User: The target is the FimD/PapC C-terminal domain-containing protein from Acinetobacter ursingii. Its site mixes exposed nonpolar strands and loops with charges of both signs, so a binder must cover greasy surface without stranding charged groups.

Target: MPLGAEVVDEQGNIIGMVGQSGQLYVRAENRQGRLKVQWGEQNDQQCYVAYHIDDEALKQPLIRFEQTCQMEQAK

Starting 86-residue minibinder: SSEAEKRKRALQKMFFMFAMLLDELIENIGSNPEKFEEAKKKFLELSKEYEENKDGAGMPPEEIEEFKKLIGETSEIIAKGEAANS

Predicted structure:
Amino acid sequence: MPLGAEVVDEQGNIIGMVGQSGQLYVRAENRQGRLKVQWGEQNDQQCYVAYHIDDEALKQPLIRFEQTCQMEQAK
Amino acid sequence: SSEAEKRKRALQKMFFMFAMLLDELIENIGSNPEKFEEAKKKFLELSKEYEENKDGAGMPPEEIEEFKKLIGETSEIIAKGEAANS
Repeated sequence: MPLGAEVVDEQGNIIGMVGQSGQLYVRAENRQGRLKVQWGEQNDQQCYVAYHIDDEALKQPLIRFEQTCQMEQAK
Repeated sequence: SSEAEKRKRALQKMFFMFAMLLDELIENIGSNPEKFEEAKKKFLELSKEYEENKDGAGMPPEEIEEFKKLIGETSEIIAKGEAANS
């Protein structure tokens, strides 16, 4: 995922962004979930990040973490 | 509608751009004055753009408050870095 890729929710709101060294800057409201990362409209320009954070991290308005982004499997 | 949505998305991205600039300022404080000054200039330019566009984009009040806190934190780091370099 490239620098500046957008992390979006189901409504298309930007809730995060990819920074340097693949670091994710995210507004998370849940302890775990799956984030959509996109940098284009094509399927190979999107991927998903599964995350788990503790309650202490949820108290922060912005969460910084590194995670592998997984391409959606075609079916 | 399209123009308002574009402005909202731009503002949403600015929040994370501010966070990245804060991290750059912290990383370079006292160690790389050239990069610190570059990040400071980018922050000031971004802040001006934010102030010019924050109204009329339909941002929730909660997100506006988070913007203010992040901008305030960044301003404090800039002041600390300038004092450390004196």

How do they meet?

Model: Structures and outcomes here are all computed, with no lab measurement behind them. The binder's first helix lays Phe15, Phe16, Ala19 and Met20 across a target patch that includes Met17, Tyr25 and Leu62. Around it, binder Arg9 and Lys13 pair with target Glu6, binder Asp23 with target Arg64, and third-helix Glu66 with target Arg27. Each mutant is compared with the parent, the best design so far.

User: What happens with binder edits A4Q, E5P, E66D and K69A?

Model: The predicted effect is positive, and this becomes the parent. The shorter Asp66 keeps the salt bridge to target Arg27 and the packing against Pro61. The other positions have no lasting target contact before or after, so the contacts leave the gain unexplained.

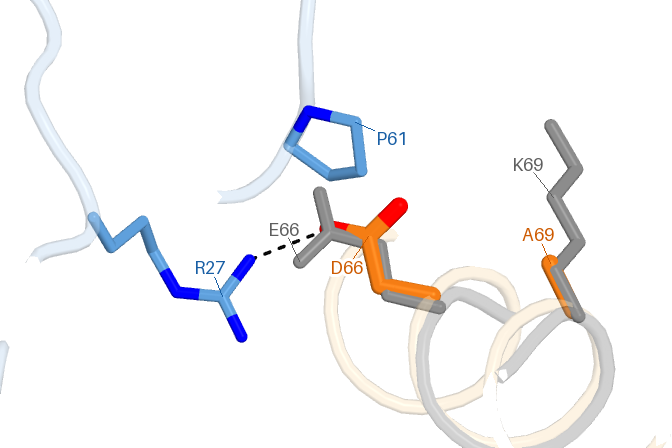
E66D and K69A with target Arg27 and Pro61; old side chains are gray, new ones orange and target residues blue. Throughout, dashed lines are the polar contacts of just the one model drawn; the discussion ignores those that don't recur across predictions.

User: And Q12R with F67H?

Model: This mutant scores above the parent and replaces it. Gln12 hydrogen-bonds to target Asn13 and the Ile14 backbone, whereas Arg12 only grazes them. Position 67 stays off the interface. Binder Phe15 gains target Pro61, and Leu70 picks up target Leu62 as Phe16 lets it go, so shifted packing may be responsible.

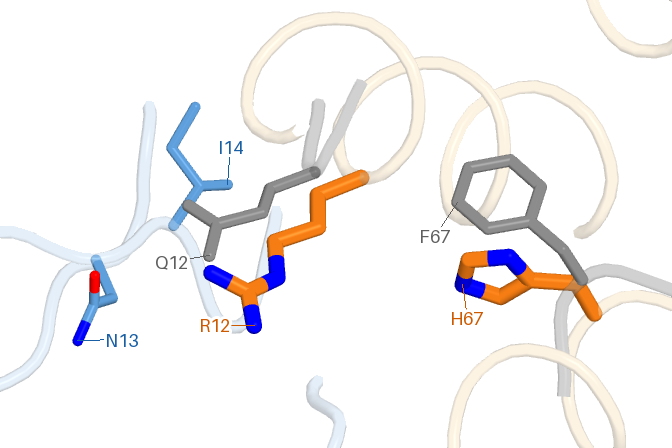
Q12R and F67H with target Asn13 and Ile14.

User: What about R9M and F15M in the first helix?

Model: Predicted affinity is much lower. Met9 still touches target Ile14 but cannot form arginine's salt bridge with Glu6. Met15 keeps only Leu62 of the ring's target partners, losing Arg27 and Pro61. Binder Phe16 also slips off target Tyr25 and Val26. Either edit could be costly.

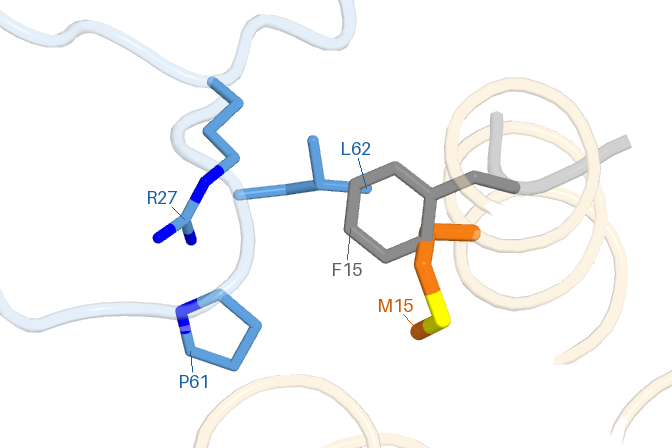
F15M with target Arg27, Pro61 and Leu62.

User: How do F16M and D66E fare?

Model: They are predicted to weaken binding greatly. Phe16 spans target Ile15, Gly16, Met17, Tyr25, Val26 and Arg27; methionine gives up the last three and gains Leu62. Glu66 retains aspartate's contacts, so the likelier cause is losing a broad, flat ring that suits the open surface over a glycine.

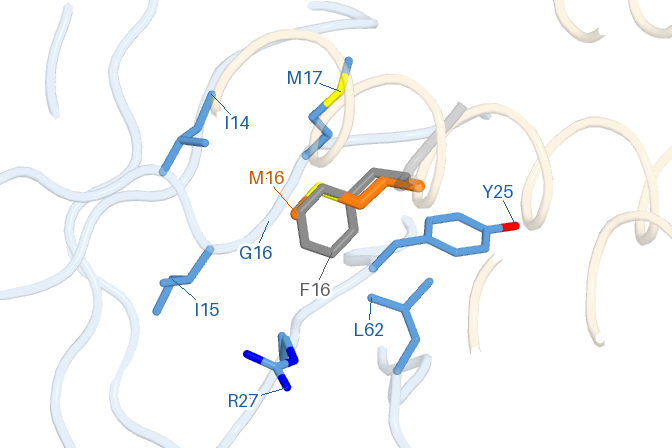
F16M with target Ile15, Gly16, Met17, Tyr25 and Arg27.

User: Then F16Y with E62R?

Model: The pair scores below the parent. Tyr16 keeps the ring's contacts, adding target Ile14 and a hydrogen bond to the Ile15 backbone. Binder position 62, previously at the fringe of target Arg27, now puts a positive charge close to it. Repulsion or the cost of burying a hydroxyl could explain the drop.

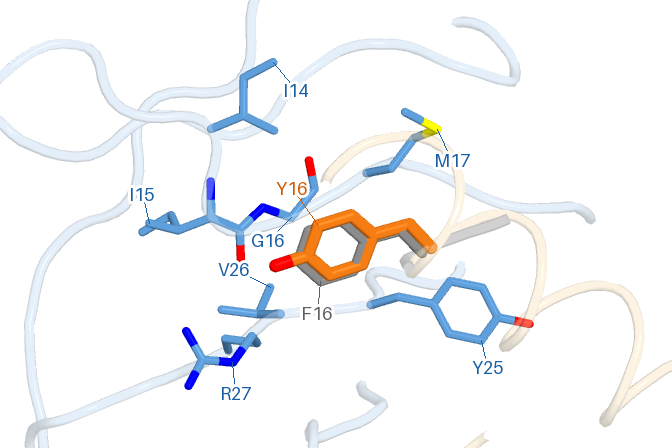
F16Y with target Ile14, Ile15, Gly16, Met17 and Tyr25.

User: What do R9Y, A19E, M20W and L22W do together?

Model: The predicted effect is strongly negative, with no reliable docking. In the parent, Ala19 sits against target Tyr25 and Leu62, Met20 covers Met17, Gly19 and Tyr25, and Leu22 skims Arg64. Added charge and bulk may crowd this surface, while Tyr9 cannot form a salt bridge with target Glu6.

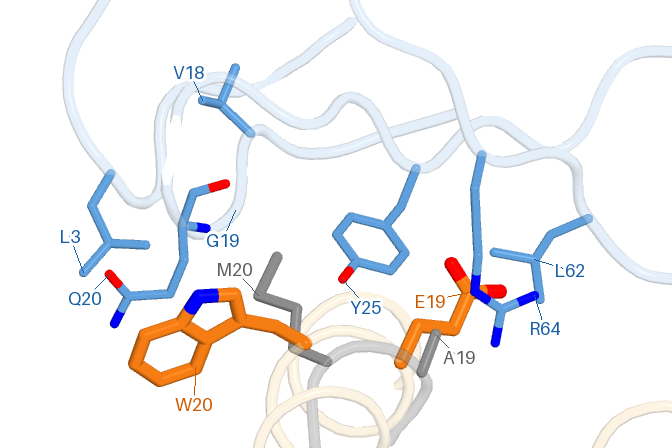
M20W and A19E laid onto the parent's pose, with target Gly19, Tyr25 and Leu62.

User: And A19K with E24Q?

Model: These are predicted to be very harmful, and the binder's placement becomes uncertain. Glu24 has no stable target contact in the parent, so suspicion falls on Lys19, a long, charged chain where a methyl group fits against target Tyr25 and Leu62.

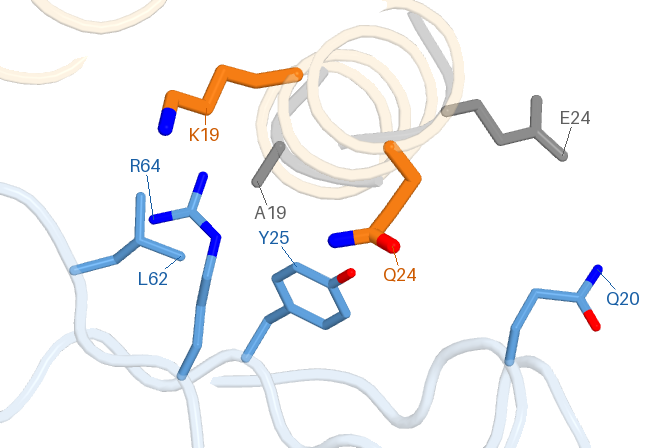
A19K and E24Q laid onto the parent's pose, with target Gln20, Tyr25 and Leu62.

User: What about D66A and A69K in the third helix?

Model: Predicted affinity is lower. Ala66 loses the salt bridge and hardly reaches target Arg27 or Pro61, while Lys69 gives up alanine's faint touch on Pro61. Binder Ala19 and Leu70 also leave target Leu62. The missing acid is a plausible cause.

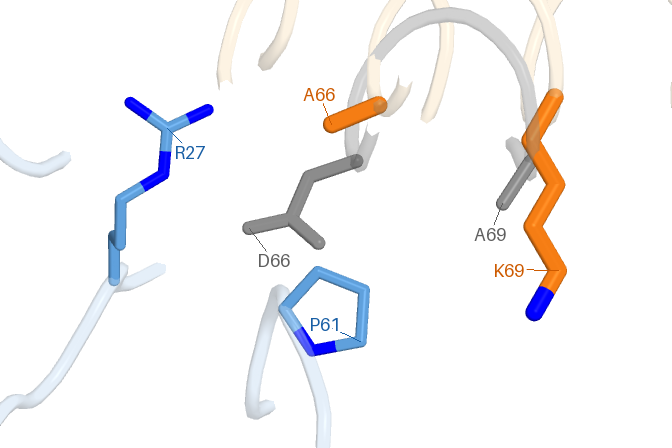
D66A and A69K with target Arg27 and Pro61.

User: How does F16Q with E63Q compare?

Model: It scores far below the parent, and the binder docks differently. Gln16 leaves the ring's patch for target Gly4. Position 63 trades its salt bridge with target Arg27 for contact with Ile14. A polar amide is probably a poor cover for the nonpolar center.

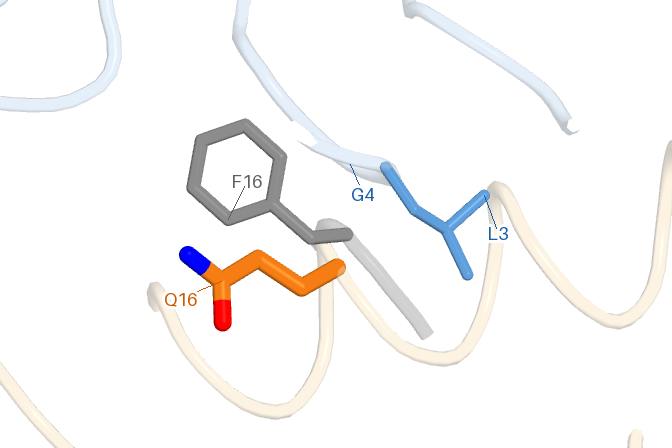
F16Q with target Leu3 and Gly4, the old binder laid onto the new pose.

User: And S2P with E63Y?

Model: These are predicted to be helpful, and both carry forward. Position 2, in a loop, stays clear of the target. Tyr63 loses glutamate's salt bridge but still lies against target Arg27, perhaps because aromatic rings pair well with arginine's flat, charged group. Binder Asp66 now packs against that arginine in place of Phe15, and the two chains' Met17 residues meet.

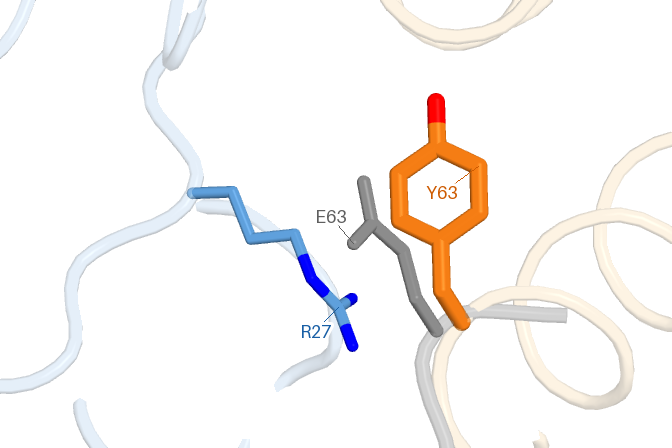
E63Y with target Arg27.

User: What follows from R12Q, F15N, M17E and D66N?

Model: Predicted affinity falls steeply, leaving no trustworthy pose. In the parent, Arg12 now rests on target Asn13 and Ile14. The other edits remove the ring on target Pro61 and Leu62, the methionine on Met17 and the charge facing Arg27, so blame cannot be apportioned.

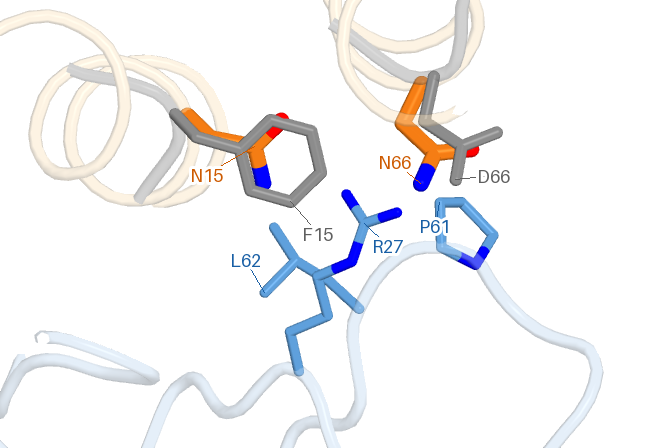
D66N and F15N with target Arg27, Pro61 and Leu62.

User: What about F16Y with A19H?

Model: The mutant scores far below the parent, without a dependable pose. The earlier Tyr16 mutant stays docked, which suggests that histidine is too large for alanine's space against target Tyr25 and Leu62.

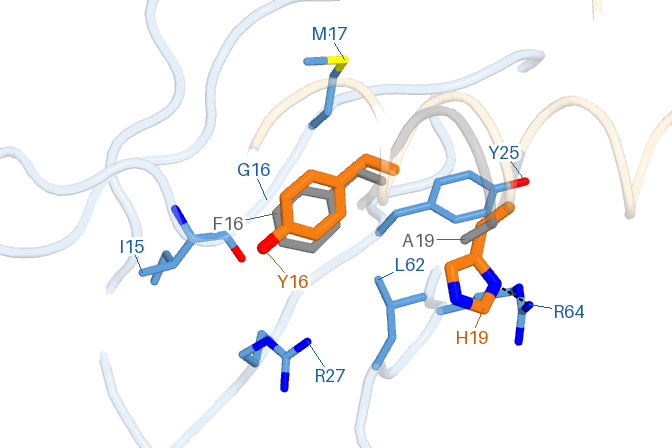
F16Y and A19H with target Gly16, Met17, Tyr25 and Leu62.

User: And R9K, F16L, L22M and D66G?

Model: They are predicted to weaken binding sharply, and docking is unresolved. Lys9 preserves the charge facing target Glu6, and position 22 is marginal. More likely, leucine covers less of the central strands than phenylalanine, or glycine costs both helix stability and the bridge to target Arg27.

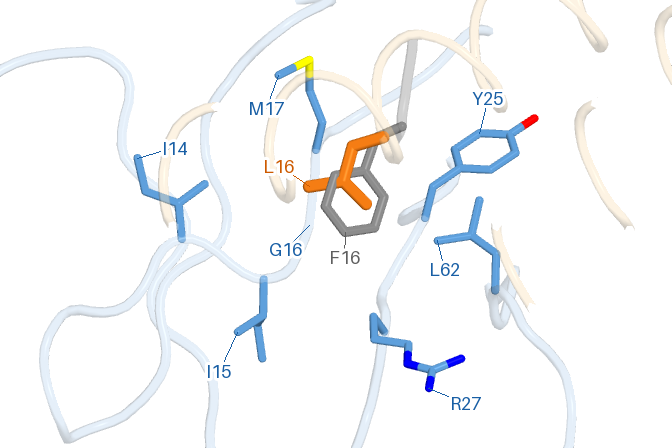
F16L with target Ile15, Gly16, Met17 and Tyr25.

User: What do K48A and E65A do, in the second and third helices?

Model: Their predicted effect is negative. Neither position holds a target contact before or after. Binder Asp66 loses its packing on target Arg27, but the contacts otherwise offer no explanation.

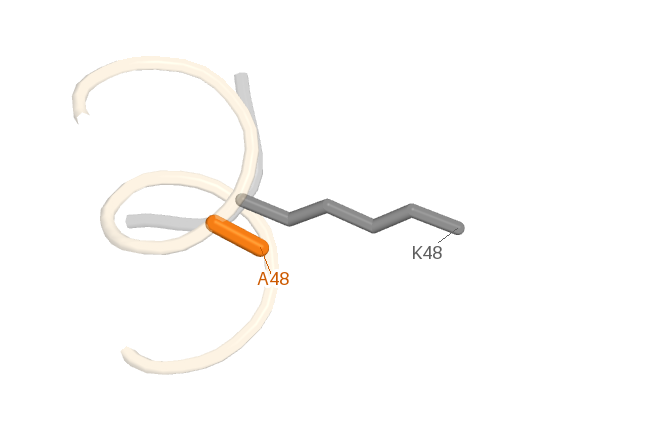
K48A, with no target residue close enough to draw.

User: How about R12Y, F15Q, A19F and D66E?

Model: This set is predicted to be very harmful, with no convincing placement. Gln15 removes the ring from target Pro61 and Leu62, while Phe19 may overfill the space beside Tyr25. The changes facing target Ile14 and Arg27 could also contribute.

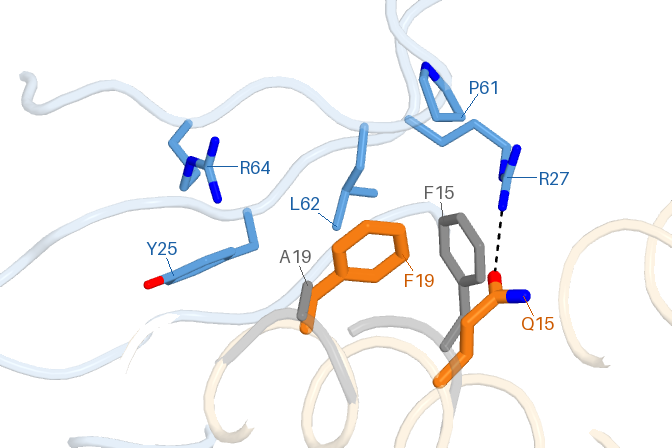
A19F and F15Q with target Tyr25, Pro61 and Leu62.

User: And A19Q with Y63K?

Model: Predicted affinity is far lower, and the pose is again uncertain. Glutamine brings polar bulk to target Tyr25 and Leu62, while lysine replaces the ring on target Arg27 with a like charge. Both could hurt.

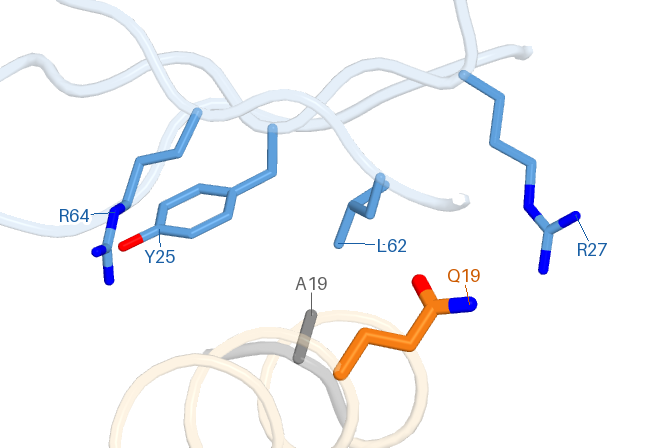
A19Q with target Tyr25, Arg27, Leu62 and Arg64.

User: What happens with R9Q and F16S?

Model: The predicted effect is heavily negative, and no firm docking emerges. Gln9 lacks the charge that pairs with target Glu6, and tiny Ser16 would leave much of the surface around target Gly16 and Tyr25 bare.

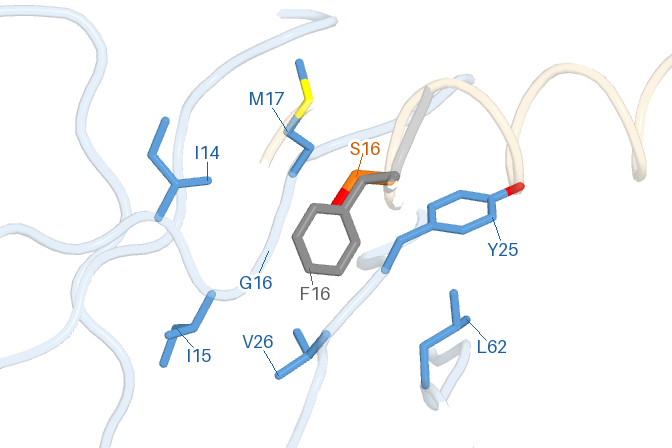
F16S laid onto the parent's pose, with target Ile15, Gly16, Met17 and Tyr25.

User: What about R12Q with E62L?

Model: It scores below the parent. Gln12 regains its hydrogen bonds to target Asn13 and the Ile14 backbone, and binder Arg9 adds one to the target Gly12 backbone. Binder Leu62, like the glutamate, only brushes target Arg27. The contacts don't explain the loss, but extra hydrogen bonds evidently guarantee no gain.

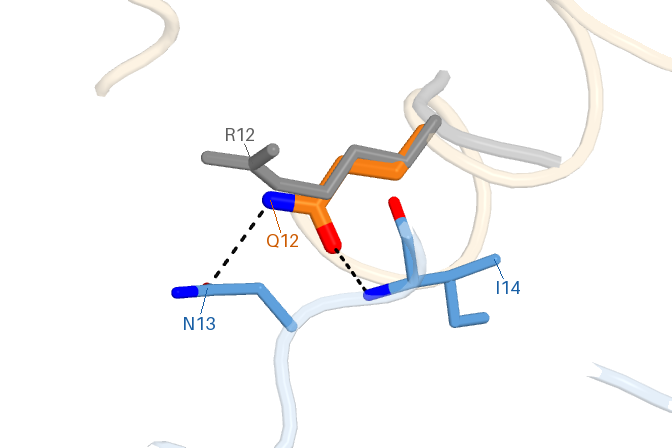
R12Q with target Asn13 and Ile14.

User: And E62K with E73Q?

Model: These are predicted to be harmless, with no real gain, so the parent stays. Lys62 remains at the edge of target Arg27, and position 73 stays off the interface. A positive charge at binder position 62 thus seems tolerable when it keeps its distance.

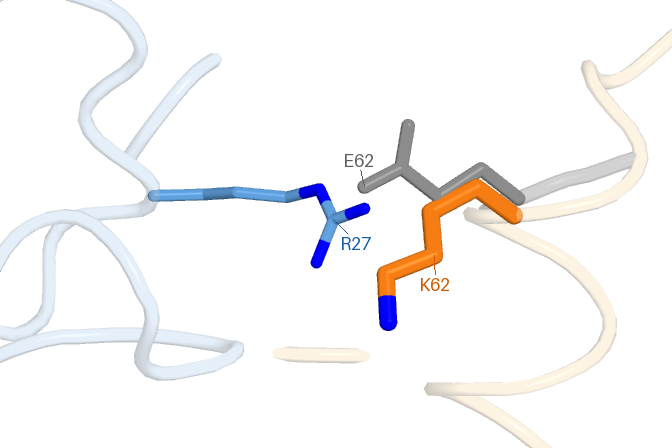
E62K with target Arg27.

User: Which design is best overall, and what does this target want?

Model: The best carries S2P, A4Q, E5P, Q12R, E63Y, E66D, F67H and K69A. It scores far above the start, with a confidently predicted interface.

Final design: SPEQPKRKRALRKMFFMFAMLLDELIENIGSNPEKFEEAKKKFLELSKEYEENKDGAGMPPEYIEDHKALIGETSEIIAKGEAANS

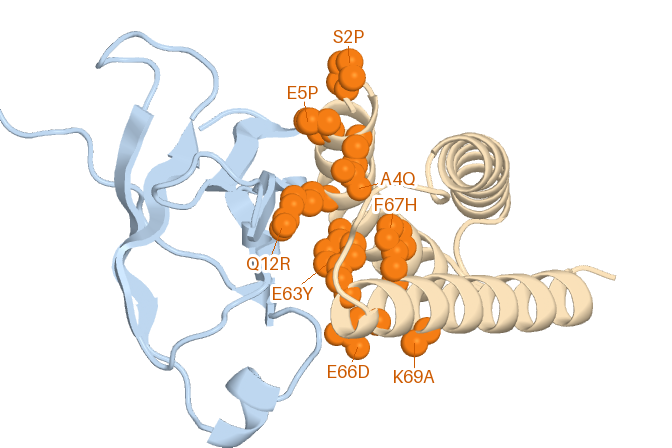
The final complex, with the target pale blue, the binder pale orange and side chains that differ from the start as orange spheres.

The predictions favor a nonpolar center on the first helix: Phe16 across target Gly16 and Tyr25, Phe15 on target Pro61 and Leu62, a small Ala19 against target Tyr25 and Leu62, and binder Met17 and Met20 on target Met17.

At the rim they favor complementary partners: binder Arg9 and Lys13 for target Glu6, Arg12 along target Asn13 and Ile14, and an acid at 66 plus an aromatic ring at 63 for target Arg27. Binder Asp23, never edited, pairs with target Arg64 and hydrogen-bonds to Tyr25.

They disfavor replacing either phenylalanine, enlarging position 19, and removing the charge at 9 or 66. Because every mutant combines edits, these preferences are inferences, best supported at positions 16 and 19.